# Mutations at the interface of a STAS domain protein and a helical minibinder

The target was a sulfate transporter/antisigma-factor antagonist STAS domain protein from Pirellulaceae; the sequence shown may be one domain of it.

Target sequence: MSNLGSSPVNHSNQNHRDPSIEKGPCSNNGSEQTVTCSTQQLNSLKNARKLSQELVRWMRRQTESQEQSSQSVQTLKLDLGGVDRLSSVGVNELIEINRKARKMGVKLILTEVGEAVQEVFAVTRLERMFHVVNTSPS

Starting binder, 78 residues: DILKLKAELMDEEAEALKKLRKAKKKGDKKEIKKLMKEFKKRVEKKIEKAEKEGDEDELIKFILMVIQFLAFIQRLLQ

The two are predicted to dock like this:
Amino acid sequence: MSNLGSSPVNHSNQNHRDPSIEKGPCSNNGSEQTVTCSTQQLNSLKNARKLSQELVRWMRRQTESQEQSSQSVQTLKLDLGGVDRLSSVGVNELIEINRKARKMGVKLILTEVGEAVQEVFAVTRLERMFHVVNTSPS
Amino acid sequence: DILKLKAELMDEEAEALKKLRKAKKKGDKKEIKKLMKEFKKRVEKKIEKAEKEGDEDELIKFILMVIQFLAFIQRLLQ
């Protein structure tokens, strides 16, 4: 079982005393972050590396703050709705982000993947490496 | 073996490029579409094989080669 390691006890949130939540999951801890990506951002080496570094920094902060609270899984969602094509540079950076997320115990989800990008993922079988969630209307 | 699959991929890319250039020179858009569909199917099968035969790092390199070629072909066919 992959644990995120020990962190200082901190029942996060609104500065109230003990939460009313039983031994179940903590409510409302903001265990999910959504980041919207664009074609320009992913297909420029400079911009893609900046994005990757920012996401790794976010993931590192989340694992450090999660020590003794409930073991809610941190989720990073990348919204690719603004991405109409993906170069090898962009794919490589997504792969590296995915590797870092796995190592840190963060669940990486790709959302709103358009037809052109989805076709590339299908041909290259990258959809087996990534957790791709098409637009779920529910 | 991943190295063998890479060599086979390079051969298939060279053959596909040759056929695509010929079809583009003729303006045969239906042939271009057919050739691309056939190439993508063959590449998908090679990646599936590479996924089973290689480690993850070698598979990723193989995938990036495919993506670079697809991007090149897209520009060529514009």

Every structure described here, and every gain, loss or null result, is a computational estimate and not a measurement.

## Helix 2 beside Arg125 and Glu119

The first step was E44R + E48K, on helix 2 of the binder. Both glutamates lay against the target's Arg125. Grafting the pair onto the starting design was predicted to improve its grip on the target by a large margin. Arg44 formed a salt bridge with Glu127 and a hydrogen bond to the backbone of Ala122. Both new side chains still lay against Arg125, despite the like charge. The new partners of Arg44 probably outweighed that repulsion, although the two mutations were not separated. Both were carried forward.

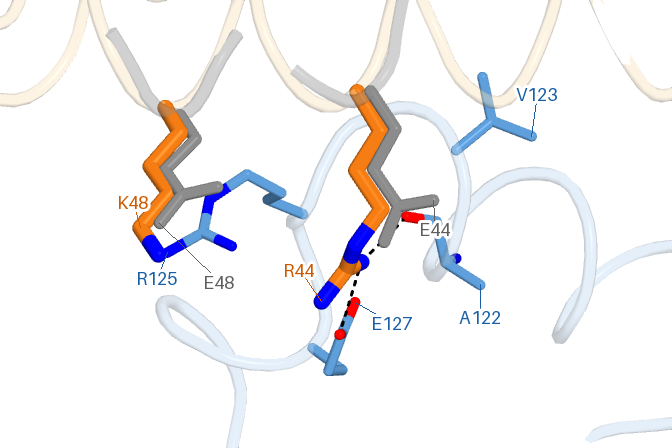
Close-up of E44R + E48K near target residues Ala122, Val123, Arg125 and Glu127, with the old side chains gray, the new ones orange and the target's residues blue. Throughout, dashed lines are the polar contacts of just the one model drawn; some don't hold up in repeat predictions, and the text doesn't count them.

The second step was K40Y + I47Q + L59V + Q68Y. In the current lead, Lys40 paired with Glu119 and rested on Val123, Ile47 lay on Thr124 and Arg125, Leu59 only grazed Met129, and Gln68 sat on Ser88. The outcome was a complex predicted to be severely destabilized. The variant had no reliable modelled placement, so its new contacts are unknown. Loss of the charge at 40 and of the greasy side chain at 47 may both have contributed. The lead stood.

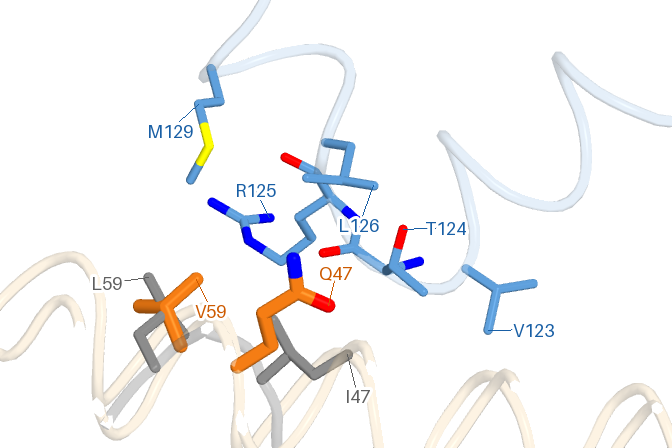
Close-up of I47Q and L59V, laid onto the earlier design's pose, near target residues Val123, Thr124, Arg125, Leu126 and Met129.

Next came K40L + Q68E, at two of the same positions. With these mutations, the binder was predicted to hold the target less firmly. Leu40 kept its contact with Val123 but could not pair with Glu119, while Glu68 stayed on Ser88 and gained a hydrogen bond to it. The lost charge pair is the likelier cause. Neither mutation was kept.

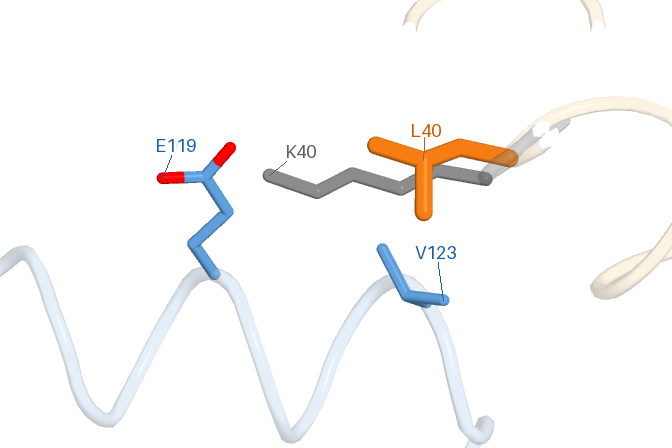
Close-up of K40L near target residues Glu119 and Val123.

## The helix 3 face and its helix 2 neighbors

The fourth step changed the binder at two helix 3 positions, L64N + V66E. Leu64 packed against Ser88, Val91 and Asn92, whereas Val66 made only marginal contact with Val123 and Thr124. The predicted outcome for binding was a steep decline. No trustworthy pose was obtained. Both mutations put polar groups where greasy ones had been, which plausibly weakened the contact with Val91. The lead was unchanged.

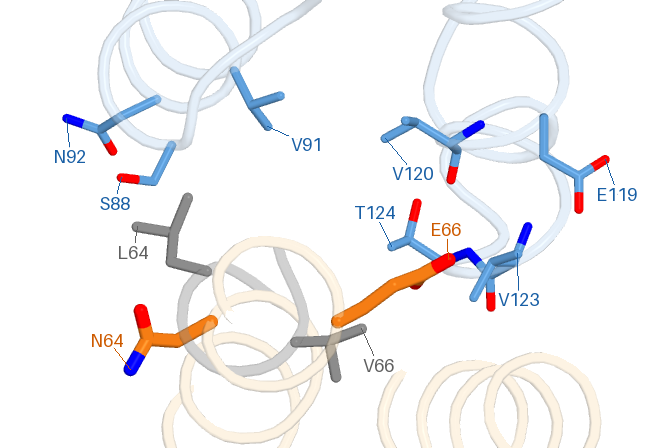
Close-up of L64N and V66E, laid onto the earlier design's pose, near target residues Ser88, Val91, Asn92, Val123 and Thr124.

The fifth step, V43I + I47F + K48R + I63L, preserved the general character of each side chain. Val43 brushed Val123, Ile47 covered Thr124 and Arg125, Lys48 lay along Arg125, and Ile63 packed on Thr124 and Leu126. Following these mutations, predicted binding was sharply reduced. The model did not settle on a dependable pose, so the loss cannot be assigned; altered size or shape is one possibility. The lead was retained.

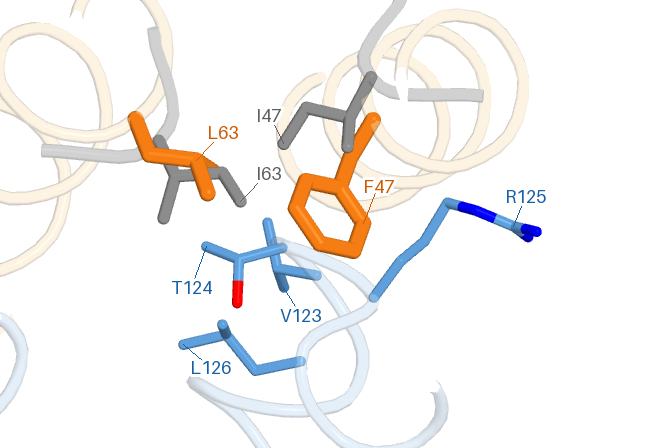
Close-up of I47F and I63L, laid onto the earlier design's pose, near target residues Val123, Thr124, Arg125 and Leu126.

The sixth step was R44K + K48E + D57A + L64M. Arg44 held Glu127 and the backbone of Ala122, Lys48 lay on Arg125, Asp57 formed a salt bridge with Arg99, and Leu64 covered Ser88, Val91 and Asn92. Grafting the set onto the current lead was predicted to loosen its grip on the target. Lys44 kept only Arg125, and Ala57 touched nothing steadily. Glu48 gained a salt bridge with Arg125, and Met64 kept all three of Leu64's contacts. The charged contacts lost at 44 and 57 probably cost more than Glu48 returned. The lead stood.

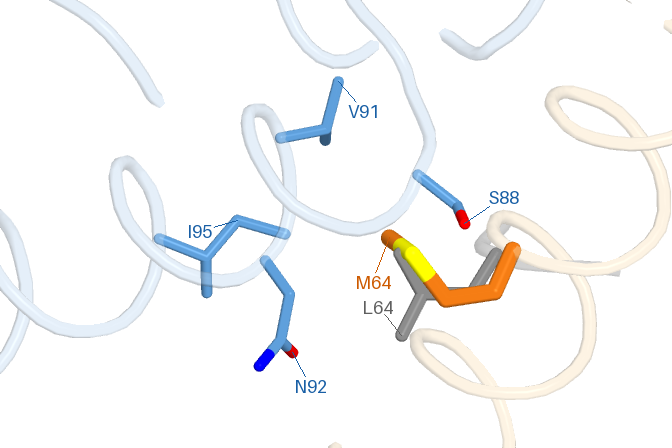
Close-up of L64M near target residues Ser88, Val91, Asn92 and Ile95.

The seventh step was V43F + K48E + E51Q + I67T. Glu51 formed a salt bridge with Arg125, and Ile67 packed on Ser88, Val91, Val120 and Thr124; Val43 and Lys48 were as before. The outcome was a complex predicted to be strongly destabilized. Thr67 kept only Ser88, Gln51 merely skimmed Arg128, and Phe43 still only brushed Val123. Glu48 paired with Arg125, and Leu70 gained Val123, but Arg44 lost its bond to Ala122. The combined loss of contacts may explain the result, without singling out a mutation. None was kept.

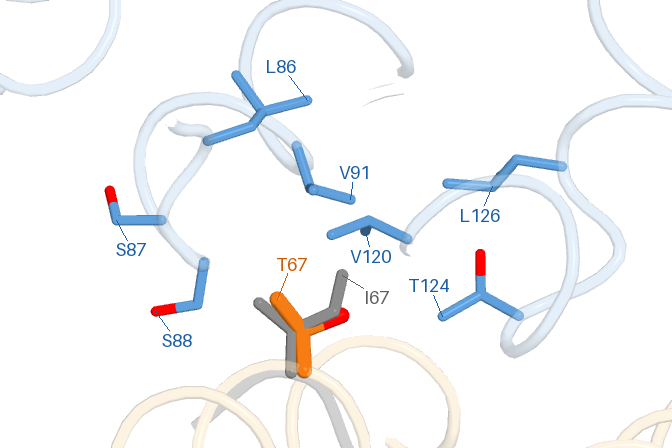
Close-up of I67T near target residues Ser87, Ser88, Val91, Val120 and Thr124.

The eighth step was D57E + I60G + I67L + Q68E. Asp57 paired with Arg99, Ile60 packed on Ile95, Ile67 spanned Ser88 to Thr124, and Gln68 touched Ser88. With these mutations, the binder was predicted to hold the target far less firmly. Its placement was too uncertain to read contacts from. Glycine has no side chain to reach Ile95 and tends to loosen helices, so I60G is a plausible contributor. The lead remained.

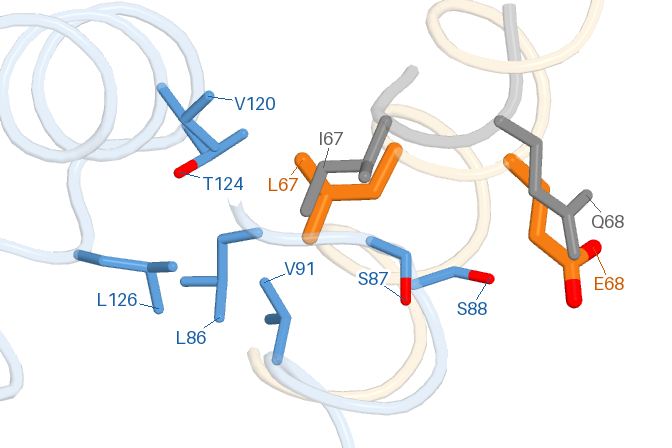
Close-up of I67L and Q68E near target residues Ser87, Ser88, Val91, Val120 and Thr124.

The ninth step changed helix 2 again, with I47E + E51P. Ile47 packed on Thr124 and Arg125, and Glu51 paired with Arg125. The predicted outcome for binding was a large decline, again without a usable pose. Glu47 replaced a greasy side chain with a charged one, and proline often disrupts helices; either may have contributed. Both were dropped.

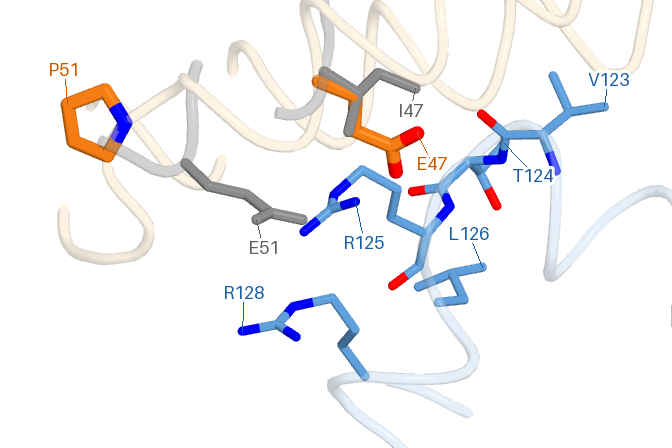
Close-up of I47E and E51P, laid onto the earlier design's pose, near target residues Thr124, Arg125, Leu126 and Arg128.

The tenth step was K48Q + I63M + Q68F + L70N. Lys48 lay on Arg125, Ile63 on Thr124 and Leu126, and Gln68 on Ser88, while Leu70 barely met Val123. Following these mutations, predicted binding was greatly reduced. With no firm pose and four simultaneous mutations, the cause stays open. The lead was kept.

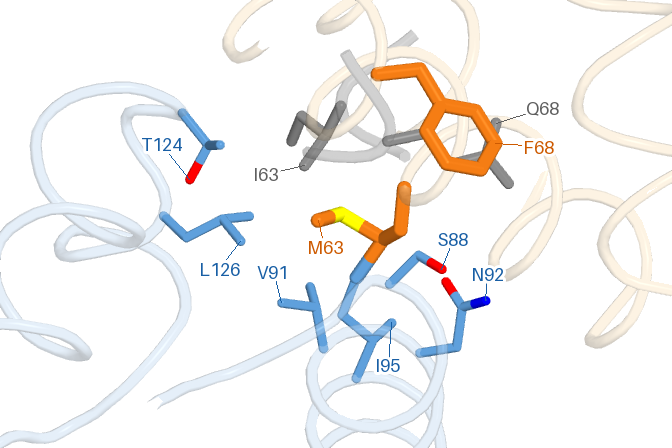
Close-up of I63M and Q68F near target residues Ser88, Val91, Thr124 and Leu126.

## Helix 3 from Ser87 to Arg99

The eleventh step was I60Q + I67V + Q68E + A71Q. Ile60 packed on Ile95, Ile67 on Ser88, Val91, Val120 and Thr124, and Gln68 on Ser88; Ala71 had no steady contact. Grafting the set onto the current lead was predicted to improve its grip on the target. Gln60 kept Ile95 and formed hydrogen bonds to Asn92, Glu96 and Arg99. Gln71 packed on Ser87 and bonded to Ser88, including its backbone. Val67 touched Ser87, Ser88 and Val91, Glu68 stayed on Ser88, and Leu70 now packed on Val123. The new polar bonds at 60 and 71 are the likeliest source of the gain. All four mutations were carried forward.

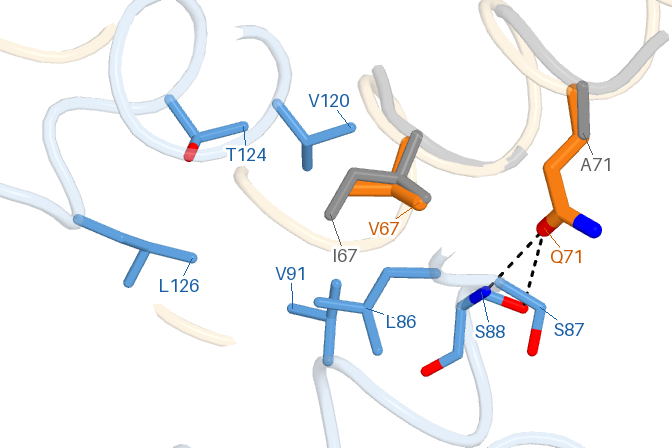
Close-up of I67V and A71Q near target residues Ser87, Ser88, Val91, Val120 and Thr124.

The twelfth step was E51L + E68N + L70Q + Q71E. These positions met Arg125, Ser88, Val123 and the Ser87–Ser88 pair, respectively. The outcome was a complex predicted to be severely destabilized, with no reliable placement. Gln70 put a polar side chain where Leu70 had met Val123, a possible factor among four. None was kept.

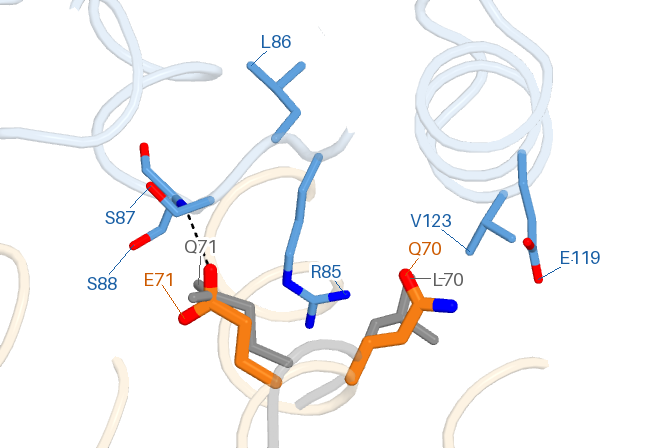
Close-up of L70Q and Q71E near target residues Ser87, Ser88, Glu119 and Val123.

The thirteenth step was L3M + F39W + V43T + Q60K. Leu3 and Phe39 had no steady target contact, Val43 brushed Val123, and Gln60 bonded to Asn92, Glu96 and Arg99. With these mutations, the binder was predicted to hold the target more firmly. Lys60 formed a salt bridge with Glu96, kept Asn92 and Ile95, and sat near the like-charged Arg99. Trp39 and Thr43 packed on Val123, while Met3 still touched nothing steadily. Elsewhere, the backbone of Glu56 bonded to Arg99, Gln74 bonded to Glu119, and Leu70 moved from Val123 to Val120. The Glu96 salt bridge and wider cover of Val123 probably helped, in unknown shares. All four mutations were carried forward.

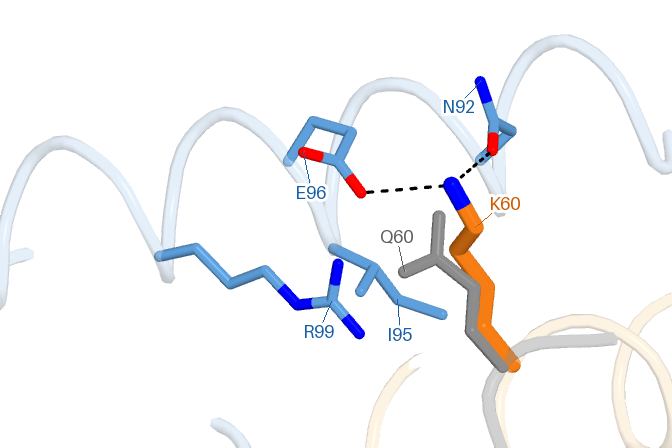
Close-up of Q60K near target residues Asn92, Ile95, Glu96 and Arg99.

## Charged and greasy contacts across both helices

The fourteenth step was K40Y + R44I + I47P + E51D. Lys40 paired with Glu119, Arg44 with Glu127, and Glu51 with Arg125, while Ile47 packed on Thr124 and Arg125. The predicted outcome for binding was a severe decline, and no pose could be trusted. Tyr40 and Ile44 both gave up a positive charge facing a target glutamate, which probably contributed. The lead was unchanged.

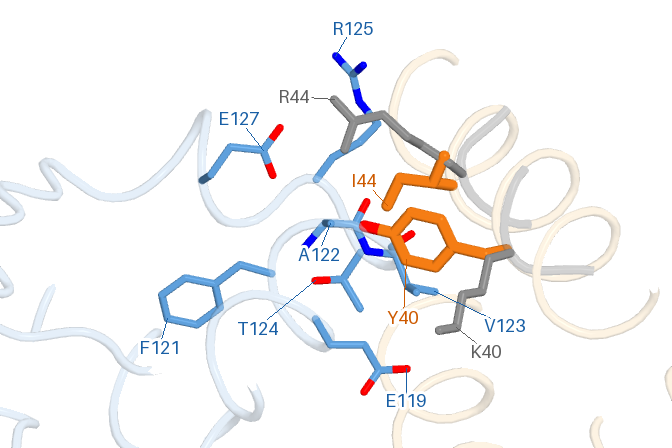
Close-up of K40Y and R44I, laid onto the earlier design's pose, near target residues Glu119, Ala122, Val123, Arg125 and Glu127.

The fifteenth step was E56D + E68Q. Glu56 formed salt bridges with Arg99 and Arg102 besides its backbone bond to Arg99, and Glu68 lay on Ser88. Following these mutations, predicted binding was essentially unaltered. Asp56 kept only the backbone bond, and Gln68 stayed on Ser88. The salt bridges at 56 therefore seemed to add little. Neither mutation was adopted.

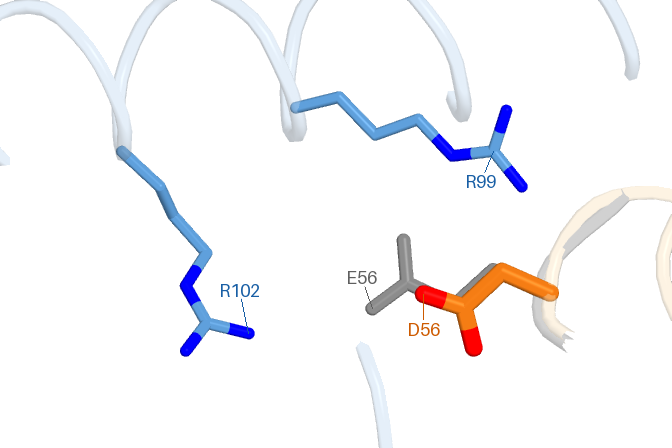
Close-up of E56D near target residues Arg99 and Arg102.

The sixteenth step was K48P + E51K + E56N + Q71E. Lys48 and Glu51 met Arg125, Glu56 met Arg99 and Arg102, and Gln71 met Ser87 and the backbone of Ser88. Grafting the set onto the current lead was predicted to leave its grip on the target about the same. Pro48 still lay on Arg125, Asn56 kept its backbone bond to Arg99, and Glu71 kept both of Gln71's contacts, but Lys51 had none that was steady. Val66 gained Val123 and Thr124, which may have offset the losses. The lead was retained.

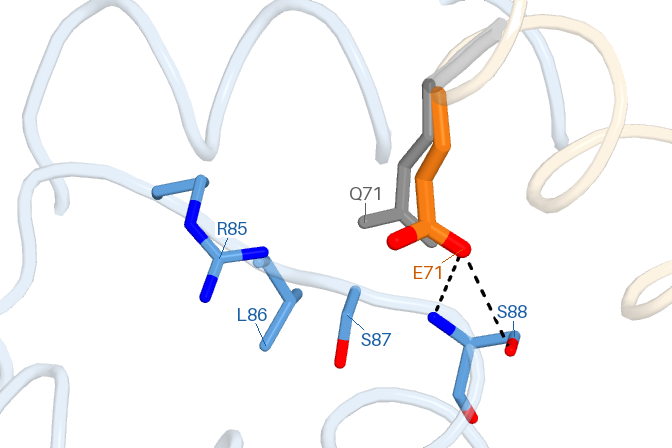
Close-up of Q71E near target residues Ser87 and Ser88.

The seventeenth step was K40V + D57E + I63S + L70Y. Lys40 paired with Glu119, Asp57 with Arg99, Ile63 packed on Thr124 and Leu126, and Leu70 on Val120. The outcome was a complex predicted to be destabilized. Val40 kept only Val123, Glu57 lost Arg99 and sat near the like-charged Glu96, and Ser63 barely reached Thr124. Tyr70 kept Val120 and bonded to Glu119, but Gln74 lost its own bond there. Two missing salt bridges and a smaller side chain at 63 plausibly outweighed the gains. None was kept.

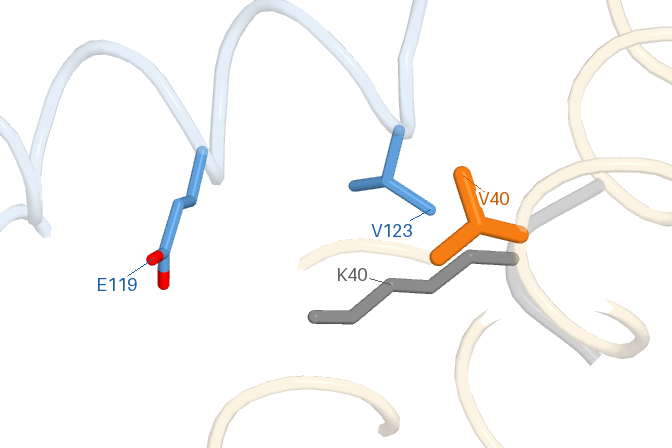
Close-up of K40V near target residues Glu119 and Val123.

The eighteenth step was K60T + V67T. Lys60 held Glu96, Asn92 and Ile95, and Val67 packed on Ser87, Ser88 and Val91. With these mutations, the binder was predicted to hold the target about as firmly. Thr60 kept Ile95 and bonded to Arg99, and Thr67 kept all of Val67's contacts. New packing by Ile63 and Val66 may have made up for the lost salt bridge. Neither mutation was adopted.

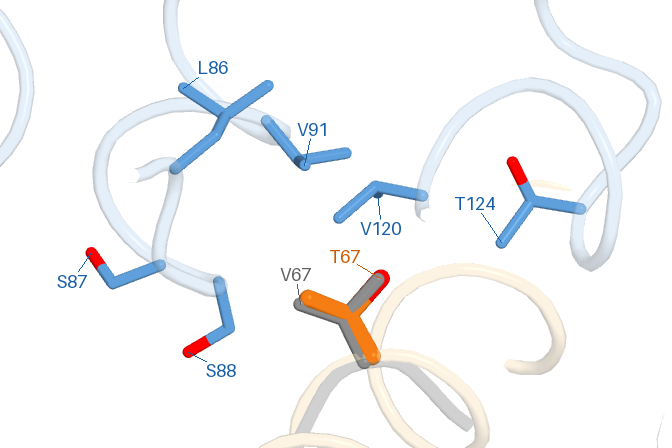
Close-up of V67T near target residues Ser87, Ser88, Val91, Val120 and Thr124.

The best design overall was therefore the lead from the thirteenth step, predicted to bind far better than the starting design.

Final binder: DIMKLKAELMDEEAEALKKLRKAKKKGDKKEIKKLMKEWKKRTRKKIKKAEKEGDEDELKKFILMVVEFLQFIQRLLQ

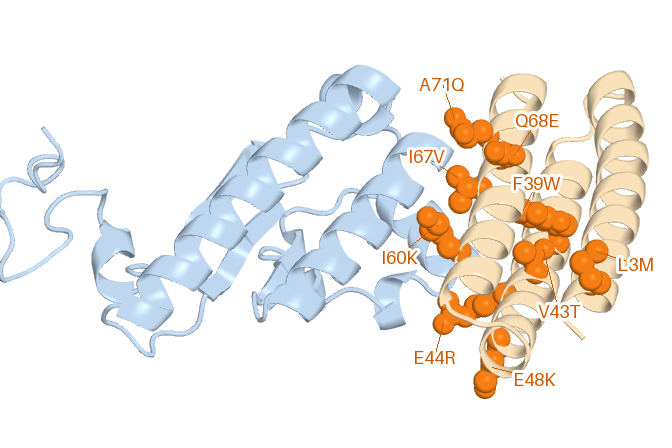
The whole final complex, with the target pale blue, the binder pale orange, and the side chains that differ from the start shown as orange spheres.

## What this target wants from a binder

On helix 2, the predictions favor positive charge facing the target's glutamates: Lys40 toward Glu119 and Arg44 toward Glu127. Every replacement at either position after Arg44 was in place came in a losing set. Ile47 should probably stay, since polar, aromatic and proline substitutes all accompanied large losses, though never alone.

On helix 3, they favor greasy side chains at 63, 64 and 70, against Thr124, Leu126, Val91 and Val120. Polar replacements there always came in losing sets, but so did some greasy ones, so fit may matter too. Position 60 suits a side chain that reaches Ile95 and can also bond to its polar neighbors: Gln and Lys came with gains, and Thr was tolerated. Gln71 suits Ser87 and Ser88, with Glu a possible substitute.

Other positions look more forgiving. Glu56 could lose its salt bridges, and position 67 accepted Val or Thr in the later designs. Changes at 48, 51 and 68 gave mixed results that depended on their companions. Asp57 is best kept facing Arg99, although it was never tested alone. The predictions advise most clearly against removing the positive charges at 40 and 44, or placing polar groups at the greasy center of helix 3.